The target is a SnoaL-like domain-containing protein: MALSGDDRIAITDLINRHGHLTDRGDFDGLAELFTEDVAYDVSALGGGVLVGPAAIRDAGLALGDGNPVAHHVTNIVLDQSPDGSTHALSKGLGVMADGSVGSVTYADTLVLTPAGWRIARRVVTPRRKPLEG

The starting binder is a nanobody, numbered sequentially along its chain: QVQLVESGGGLVQAGGSLRLSCTASGYSSNILVFAWYRQAPGKERELVAAITRDGIQKYADSVKGRFTISRDNTKNTVSLQMDSLKPEDTAVYYCNALVLNIFGFNQKDFWGQGTQVTVSS

Folding the sequences together gives this model.
């Protein structure tokens, strides 16, 4: 199924909501961006794979005051694989209370549900060295 | 957020043993690294031992072969078995937890209150 222009807008909005929801501490709203069986893969960070929105919410709450003061999601590029699956590549940029910043890459698999588009898998990859694949 | 509660410190004779324990409360399944640090009077806080979620261990040279760090991910507890204790091991020992940032940017350390270990000669 080819992505329509409306689908691209909806997926882009879905991914963009991540930063707004996190900034205001709305982890229940953040959890609604994902499918009930989402695989949130933080293996590159040493955290393994978090399964389900409750694990994502609990992980955010565990960090407490250590959360970024601002979460930005940028550089959203959508694509379809030959098997018809829908993917997004984006960057996460966090601004800390002390003014430091960090960046990651999000690789997302999107599915269309009766309630709309949802993230079914997210792979978080930190970028630690410049110009590295 | 994560909170850490230490136990097991005390007074022991040189050559003796102590076991320190630290239990994490809150959303503790997200602790990437537990560590023990120590600080003797007039000295800087130093790393003693660390253990990753997958069980990879690291020790300061001064404690290798005498101290063993372990963690129980089900109970979110880290322990430090201290054998063959020396007067030089006398310090306040602090539990430290490095907590997962699911957004991947920064890491946040959480610290316990510390527990005194005193090794008499």
């Amino acid at each position: 199924m080819a992505l329509s222009g409306d689908d691209r807008i909806a997926i882009t909005d879905l991914i963009n909501r991540h930063g707004h929801l996190t900034d205001r501490g709305d982890f229940d709203g953040l959890a609604e961006l994902f499918t009930e069986d989402v695989a949130y893969d933080v293996s590159a960070l040493g955290g393994g794979v978090l399964v389900g929105p409750a694990a994502i919410r609990d992980a955010g709450l565990a960090l407490g005051d250590g959360n970024p003061v601002a979460h930005h999601v940028t550089n959203i590029v959508l694509d379809q694989s030959p098997d018809g699956s829908t993917h997004a590549l984006s960057k996460g940029l966090g601004v800390m209370a002390d003014g430091s910043v960090g960046s990651v890459t999000y690789a997302d698999t999107l599915v269309l549900t009766p309630a709309g588009w949802r993230i079914a898998r997210r792979v978080v990859t930190p970028r630690r060295k410049p110009l590295e694949g | 957020q994560v909170q850490l509660v230490e136990s097991g410190g005390g007074l022991v004779q040189a050559g003796g043993s102590l076991r320190l324990s630290c239990t994490a409360s809150g959303y503790s399944s997200n602790i990437l690294v537990f560590a023990w640090y120590r600080q003797a009077p007039g000295k800087e806080r130093e790393l003693v031992a660390a253990i990753t979620r997958d069980g990879i261990q690291k020790y300061a040279d001064s404690v290798k072969g005498r101290f063993t760090i372990s963690r129980d991910n089900t109970k979110n507890t880290v322990s430090l078995q201290m054998d063959s204790l020396k007067p030089e091991d006398t310090a306040v020992y602090y539990c430290n937890a490095l907590v997962l940032n699911i957004f991947g940017f920064n890491q946040k350390d959480f610290w316990g209150q510390g527990t005194q270990v005193t090794v008499s000669s």

All structures and effects on binding are computed estimates, untested by experiment.

Briefly, what does N30F do to binding? It improves it, by prediction, and this mutant becomes the current lead. In the binder's CDR1, asparagine touches only target A59, whereas phenylalanine also reaches D58 and A62 on the same helix and L50 on a strand. The broad ring probably covers this largely nonpolar patch better than a small amide.

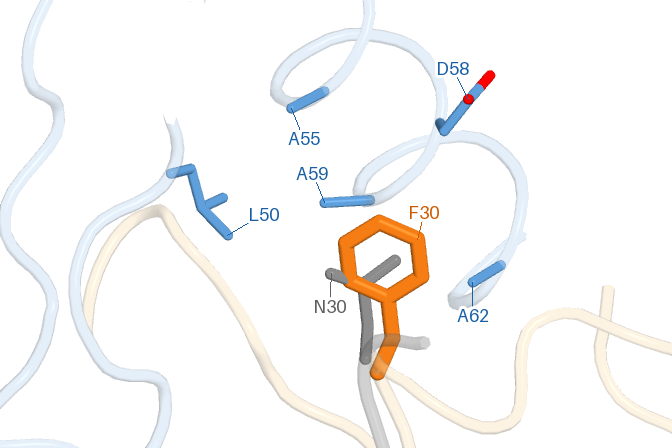
N30F beside target L50, D58, A59 and A62, with the old side chain gray, the new one orange and target residues blue. The close-ups each come from a single predicted structure, whose polar contacts are dashed; only those that persist from model to model count as bonds in the text.

Is there any binding benefit from V99M/F103M in CDR3? None: the pair is a predicted liability and is dropped. Binder position 99 keeps target A62 but loses L63. M103 retains the ring's contacts with target H18, T22 and H71, and its backbone gains a hydrogen bond to target Y106. Flexible methionines may fit less snugly, though neither mutation can be singled out.

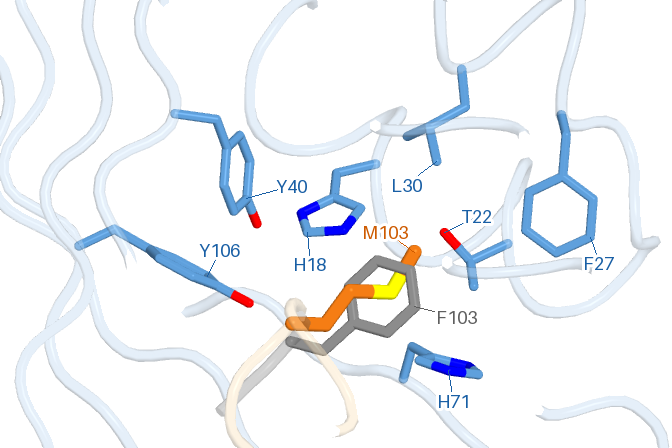
F103M among target H18, T22, H71 and Y106.

Does F103I/F105V affect how the binder binds the target? It seems to: modeled binding weakens, so the current lead stays. Both CDR3 rings become smaller, branched side chains. I103 gives up target T22, and V105 gives up target P68, G92 and V104. New hydrogen bonds, including one from the I103 backbone to target Y106, apparently fail to compensate.

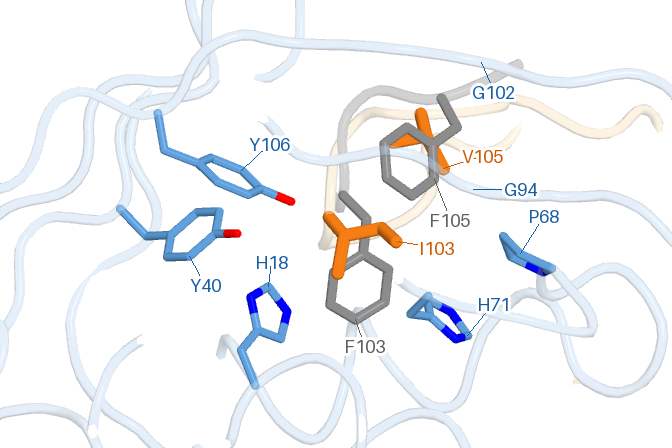
F103I/F105V with target H18, P68, H71, G94 and G102.

How is the thermodynamic favorability of binding affected by Y27L/L100M? It is predicted to fall sharply, and both mutations are discarded. In CDR1, Y27 lies against target D58, L61 and A62, while leucine finds no lasting contact. In CDR3, M100 leaves target V42 and G47 and only grazes L63. The binder's Q1 and V2 also lose hydrogen bonds, so several weakened attachments may add up.

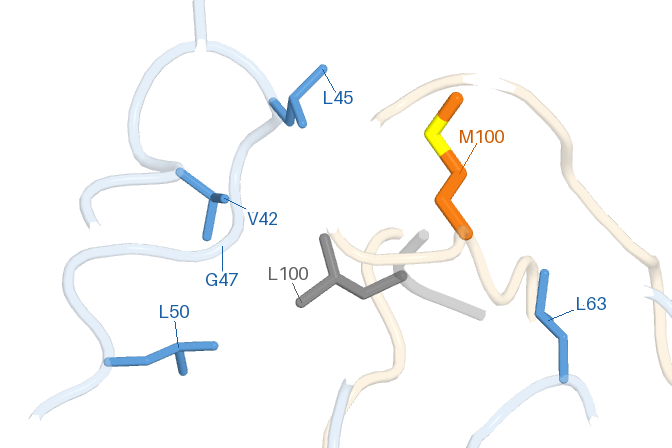
L100M with target V42, G47 and L63.

In short, how does binding fare with L32H/F110Y? It is expected to suffer, leaving the current lead in place. The binder's L32 in CDR1 rests on target G46, but histidine merely brushes G47, L50 and A59. F110 in CDR3 rests on target L63, but tyrosine makes no stable contact. Both mutations bring polar groups to nonpolar surfaces, a plausible cost.

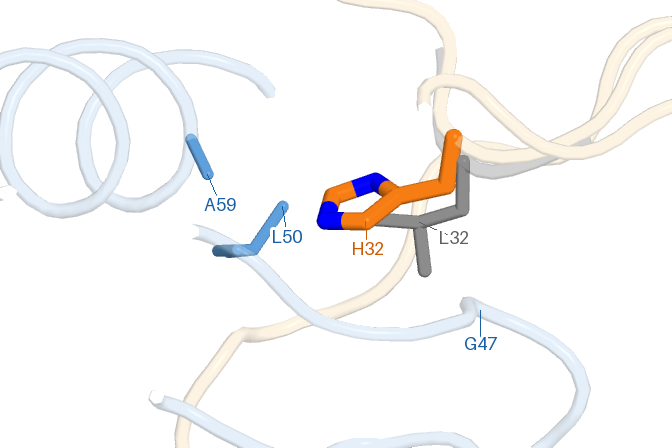
L32H near target G47, L50 and A59, with the old binder laid onto the new pose.

Does binding gain anything from N101S/G104T? Yes, a benefit is predicted, and this CDR3 mutant is the new lead. S101 makes only glancing contact with target L63, where asparagine packs. Glycine at 104 hardly touches the target, but threonine settles on the target's G92, L93 and G94 strand, whose glycines probably leave room for it. The pose shifts, and the binder's F105 moves off that strand toward target V42, L45 and P126, so credit is hard to divide.

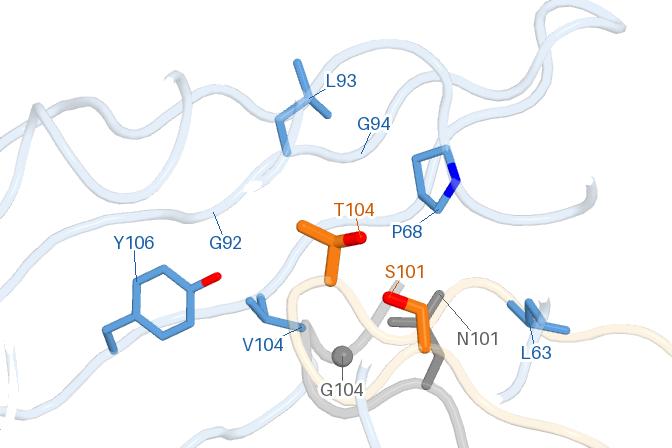
N101S/G104T with target L63, P68, G92, L93 and G94.

Does I102V/F105L make a difference to binding? It appears to: predicted binding weakens, and the pair is set aside. Binder V102 keeps the backbone hydrogen bond to target Y40 and picks up V42, but no longer reaches I56. L105 loses target V42, V124 and T125. Valine may be too short for its hydrophobic niche, although the mutant does not isolate that effect.

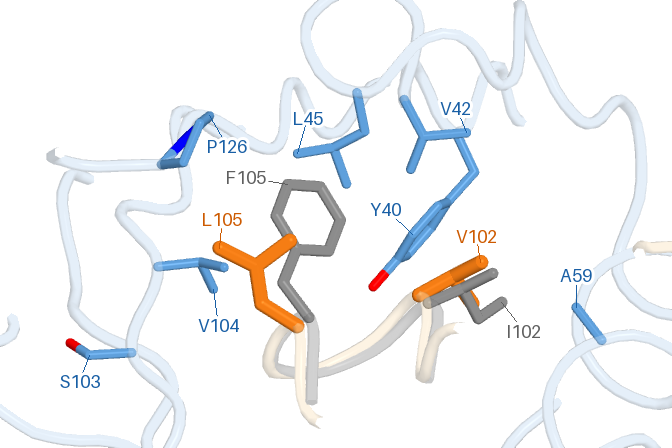
I102V/F105L with target Y40, V42, L45 and P126.

What happens to the favorability of binding with Y27W/F105L? It goes down in the model, so the current lead stands. Binder Y27 only skims the target from L61 to G64, and tryptophan packs more firmly on A62, L63 and G64. However, L105 loses target V42 and T125, and R53 in the binder's CDR2 loses hydrogen bonds to target G46 and G47. The local gain may be outweighed by losses elsewhere.

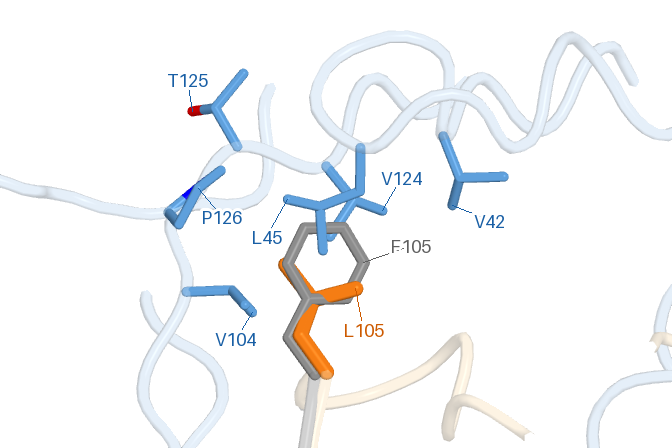
F105L with target V42, L45, V124, T125 and P126.

Briefly, what about F30Y/L100K and binding? The computed effect is an impairment, and neither mutation is kept. Binder Y30 touches the same target residues as phenylalanine: V42, G47, L50 and A59. K100 barely reaches target L45, on which leucine packs. A charge beside this nonpolar residue is the likelier problem, though the added hydroxyl could also contribute.

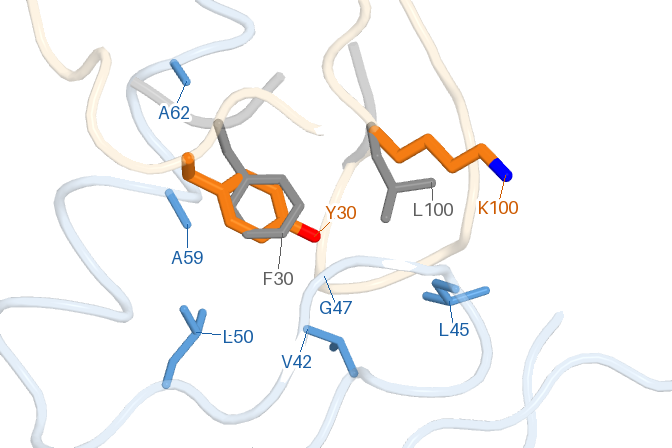
F30Y/L100K with target V42, L45, G47, L50 and A59.

Is any binding benefit expected from Y27F/L100H? No, the pair is a predicted liability, and the current lead is unchanged. Binder F27 turns tyrosine's light touch into packing on target A62, but H100 has only slight contact with target L45 and L63. As with lysine, a more polar side chain seems a poor substitute for the binder's L100.

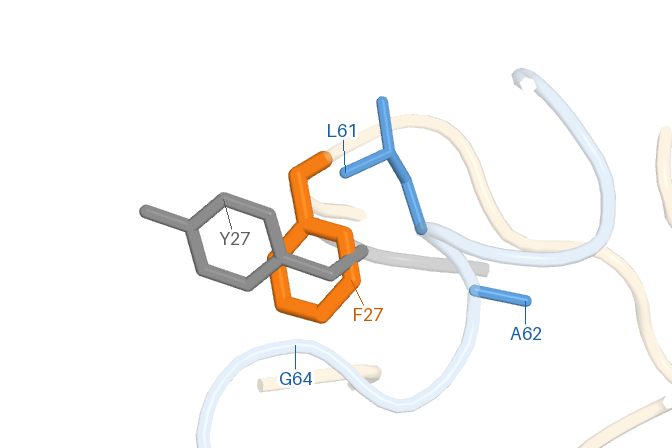
Y27F near target L61, A62 and G64.

Does L100T/I102V alter how the binder holds the target? It seems to: modeled binding weakens greatly, and the mutant is rejected. Binder T100 scarcely touches target L45. V102 gains target V42 but loses L50, I56 and the backbone hydrogen bond to Y40. Shortening both side chains probably loosens CDR3 across this hydrophobic surface.

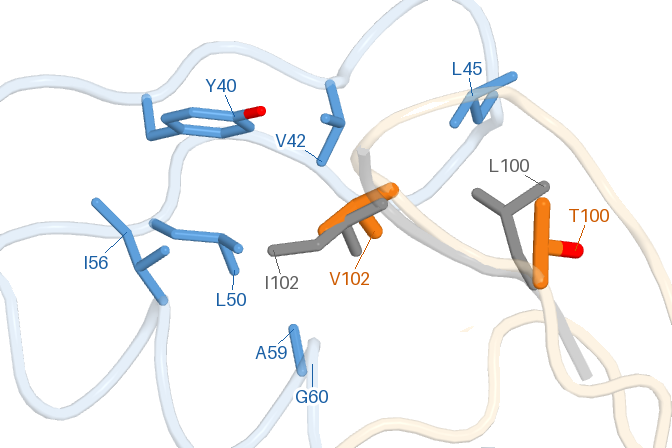
L100T/I102V with target Y40, V42, L45, L50 and I56.

How does the favorability of binding respond to V99L/F105G? It is predicted to rise, making this mutant the current lead. Binder L99 packs on target A62 and L63, just as valine does. G105 surrenders the ring's packing from target V42 to P126, while the binder's Q1 and V2 regain backbone hydrogen bonds to target L61 and A62. Local contacts do not explain the gain. Glycine may let CDR3 settle more easily, or leucine may fit better.

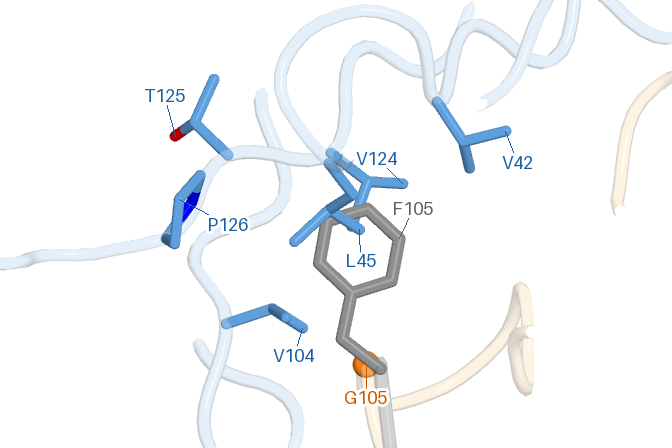
F105G with target V42, L45, V104, V124 and P126.

In brief, what is the effect of T104P/N106D on binding? An impairment is predicted, so the pair is not carried forward. Binder P104 keeps threonine's contacts with target G92, L93 and G94 and adds V104. Binder N106 packs on target P68 and M96 and hydrogen-bonds to the G94 backbone, whereas aspartate makes no lasting contact. Its charge may suit this patch poorly, and proline may also constrain CDR3.

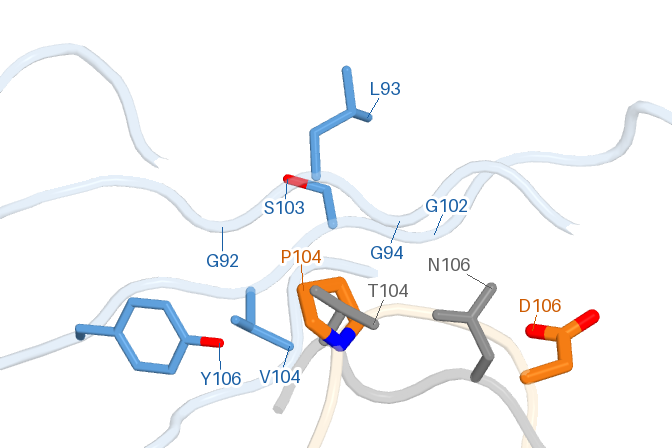
T104P/N106D with target G92, L93, G94 and V104.

Does F103L bring any binding benefit? None: it is a liability in the model, and phenylalanine stays. Binder L103 preserves contact with target H18, T22, L30 and H71 and the backbone hydrogen bond to Y106, but loses I56 and G60. Since this mutation stands alone, it suggests that the pocket prefers a full aromatic ring, consistent with the methionine and isoleucine mutants.

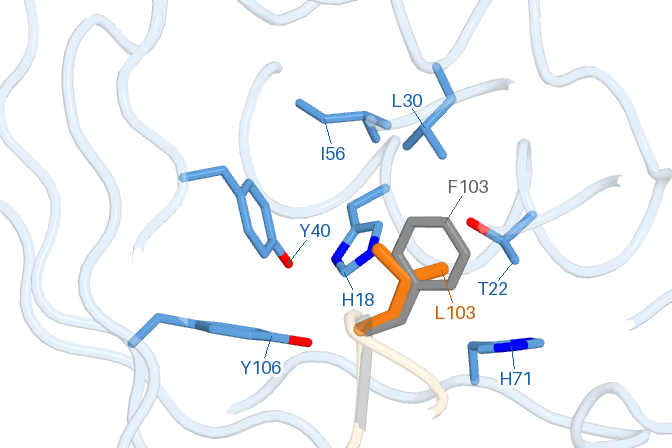
F103L among target H18, T22, L30, I56 and H71.

Does F30L/N106I affect binding to the target? It doesn't appear to: predicted binding is about the same, and the current lead is retained. Binder L30 trades target D58, A59 and A62 for G47 and L50. I106 loses the hydrogen bond and target P68, but packs on target G94, M96, V101 and G102. Each exchange may be roughly even, or their effects may cancel.

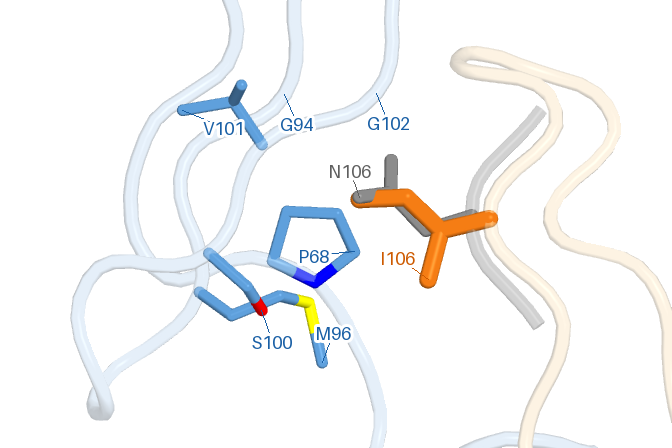
N106I with target P68, G94, M96, V101 and G102.

The best design overall carries N30F/V99L/N101S/G104T/F105G, and is predicted to bind far better than the starting nanobody, with a confidently modeled interface: QVQLVESGGGLVQAGGSLRLSCTASGYSSFILVFAWYRQAPGKERELVAAITRDGIQKYADSVKGRFTISRDNTKNTVSLQMDSLKPEDTAVYYCNALLLSIFTGNQKDFWGQGTQVTVSS

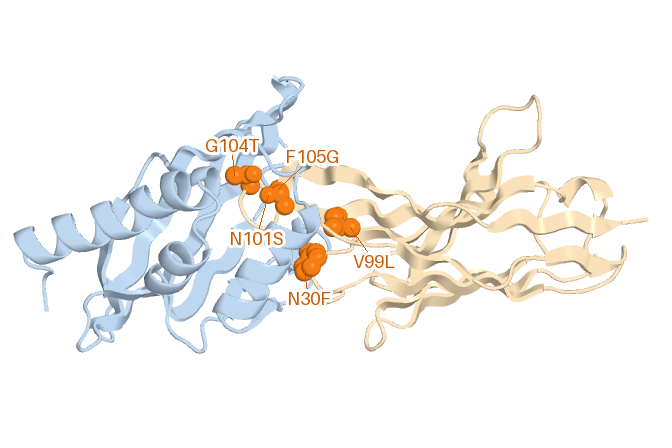
The final complex, with the target pale blue, the binder pale orange and side chains that differ from the start as orange spheres.

The predictions favor a largely hydrophobic interface carried by CDR3. They prefer phenylalanine at binder position 103, in the pocket formed by target H18, T22, L30, I56 and H71. Beside it, binder I102 reaches target L50 and I56, and binder L100 covers target V42 and L45. The backbones of 102 and 103 hydrogen-bond to target Y40 and Y106, respectively.

Around this core, the models favor the binder's F30, L99 and F110 against the target helix spanning D58 to L63, and its T104 on the G92 to G94 strand. Binder positions 101 and 105 can be small, and 106 appears to accept an uncharged side chain, either asparagine or isoleucine.

The predictions discourage replacing the ring at binder position 103, shortening 102, putting polar or charged residues at 100, and introducing aspartate at 106. Mutants replacing the binder's Y27, L32 or F110 also fare worse. Apart from N30F and F103L, these preferences come from paired mutations, so the contribution of each position remains an inference.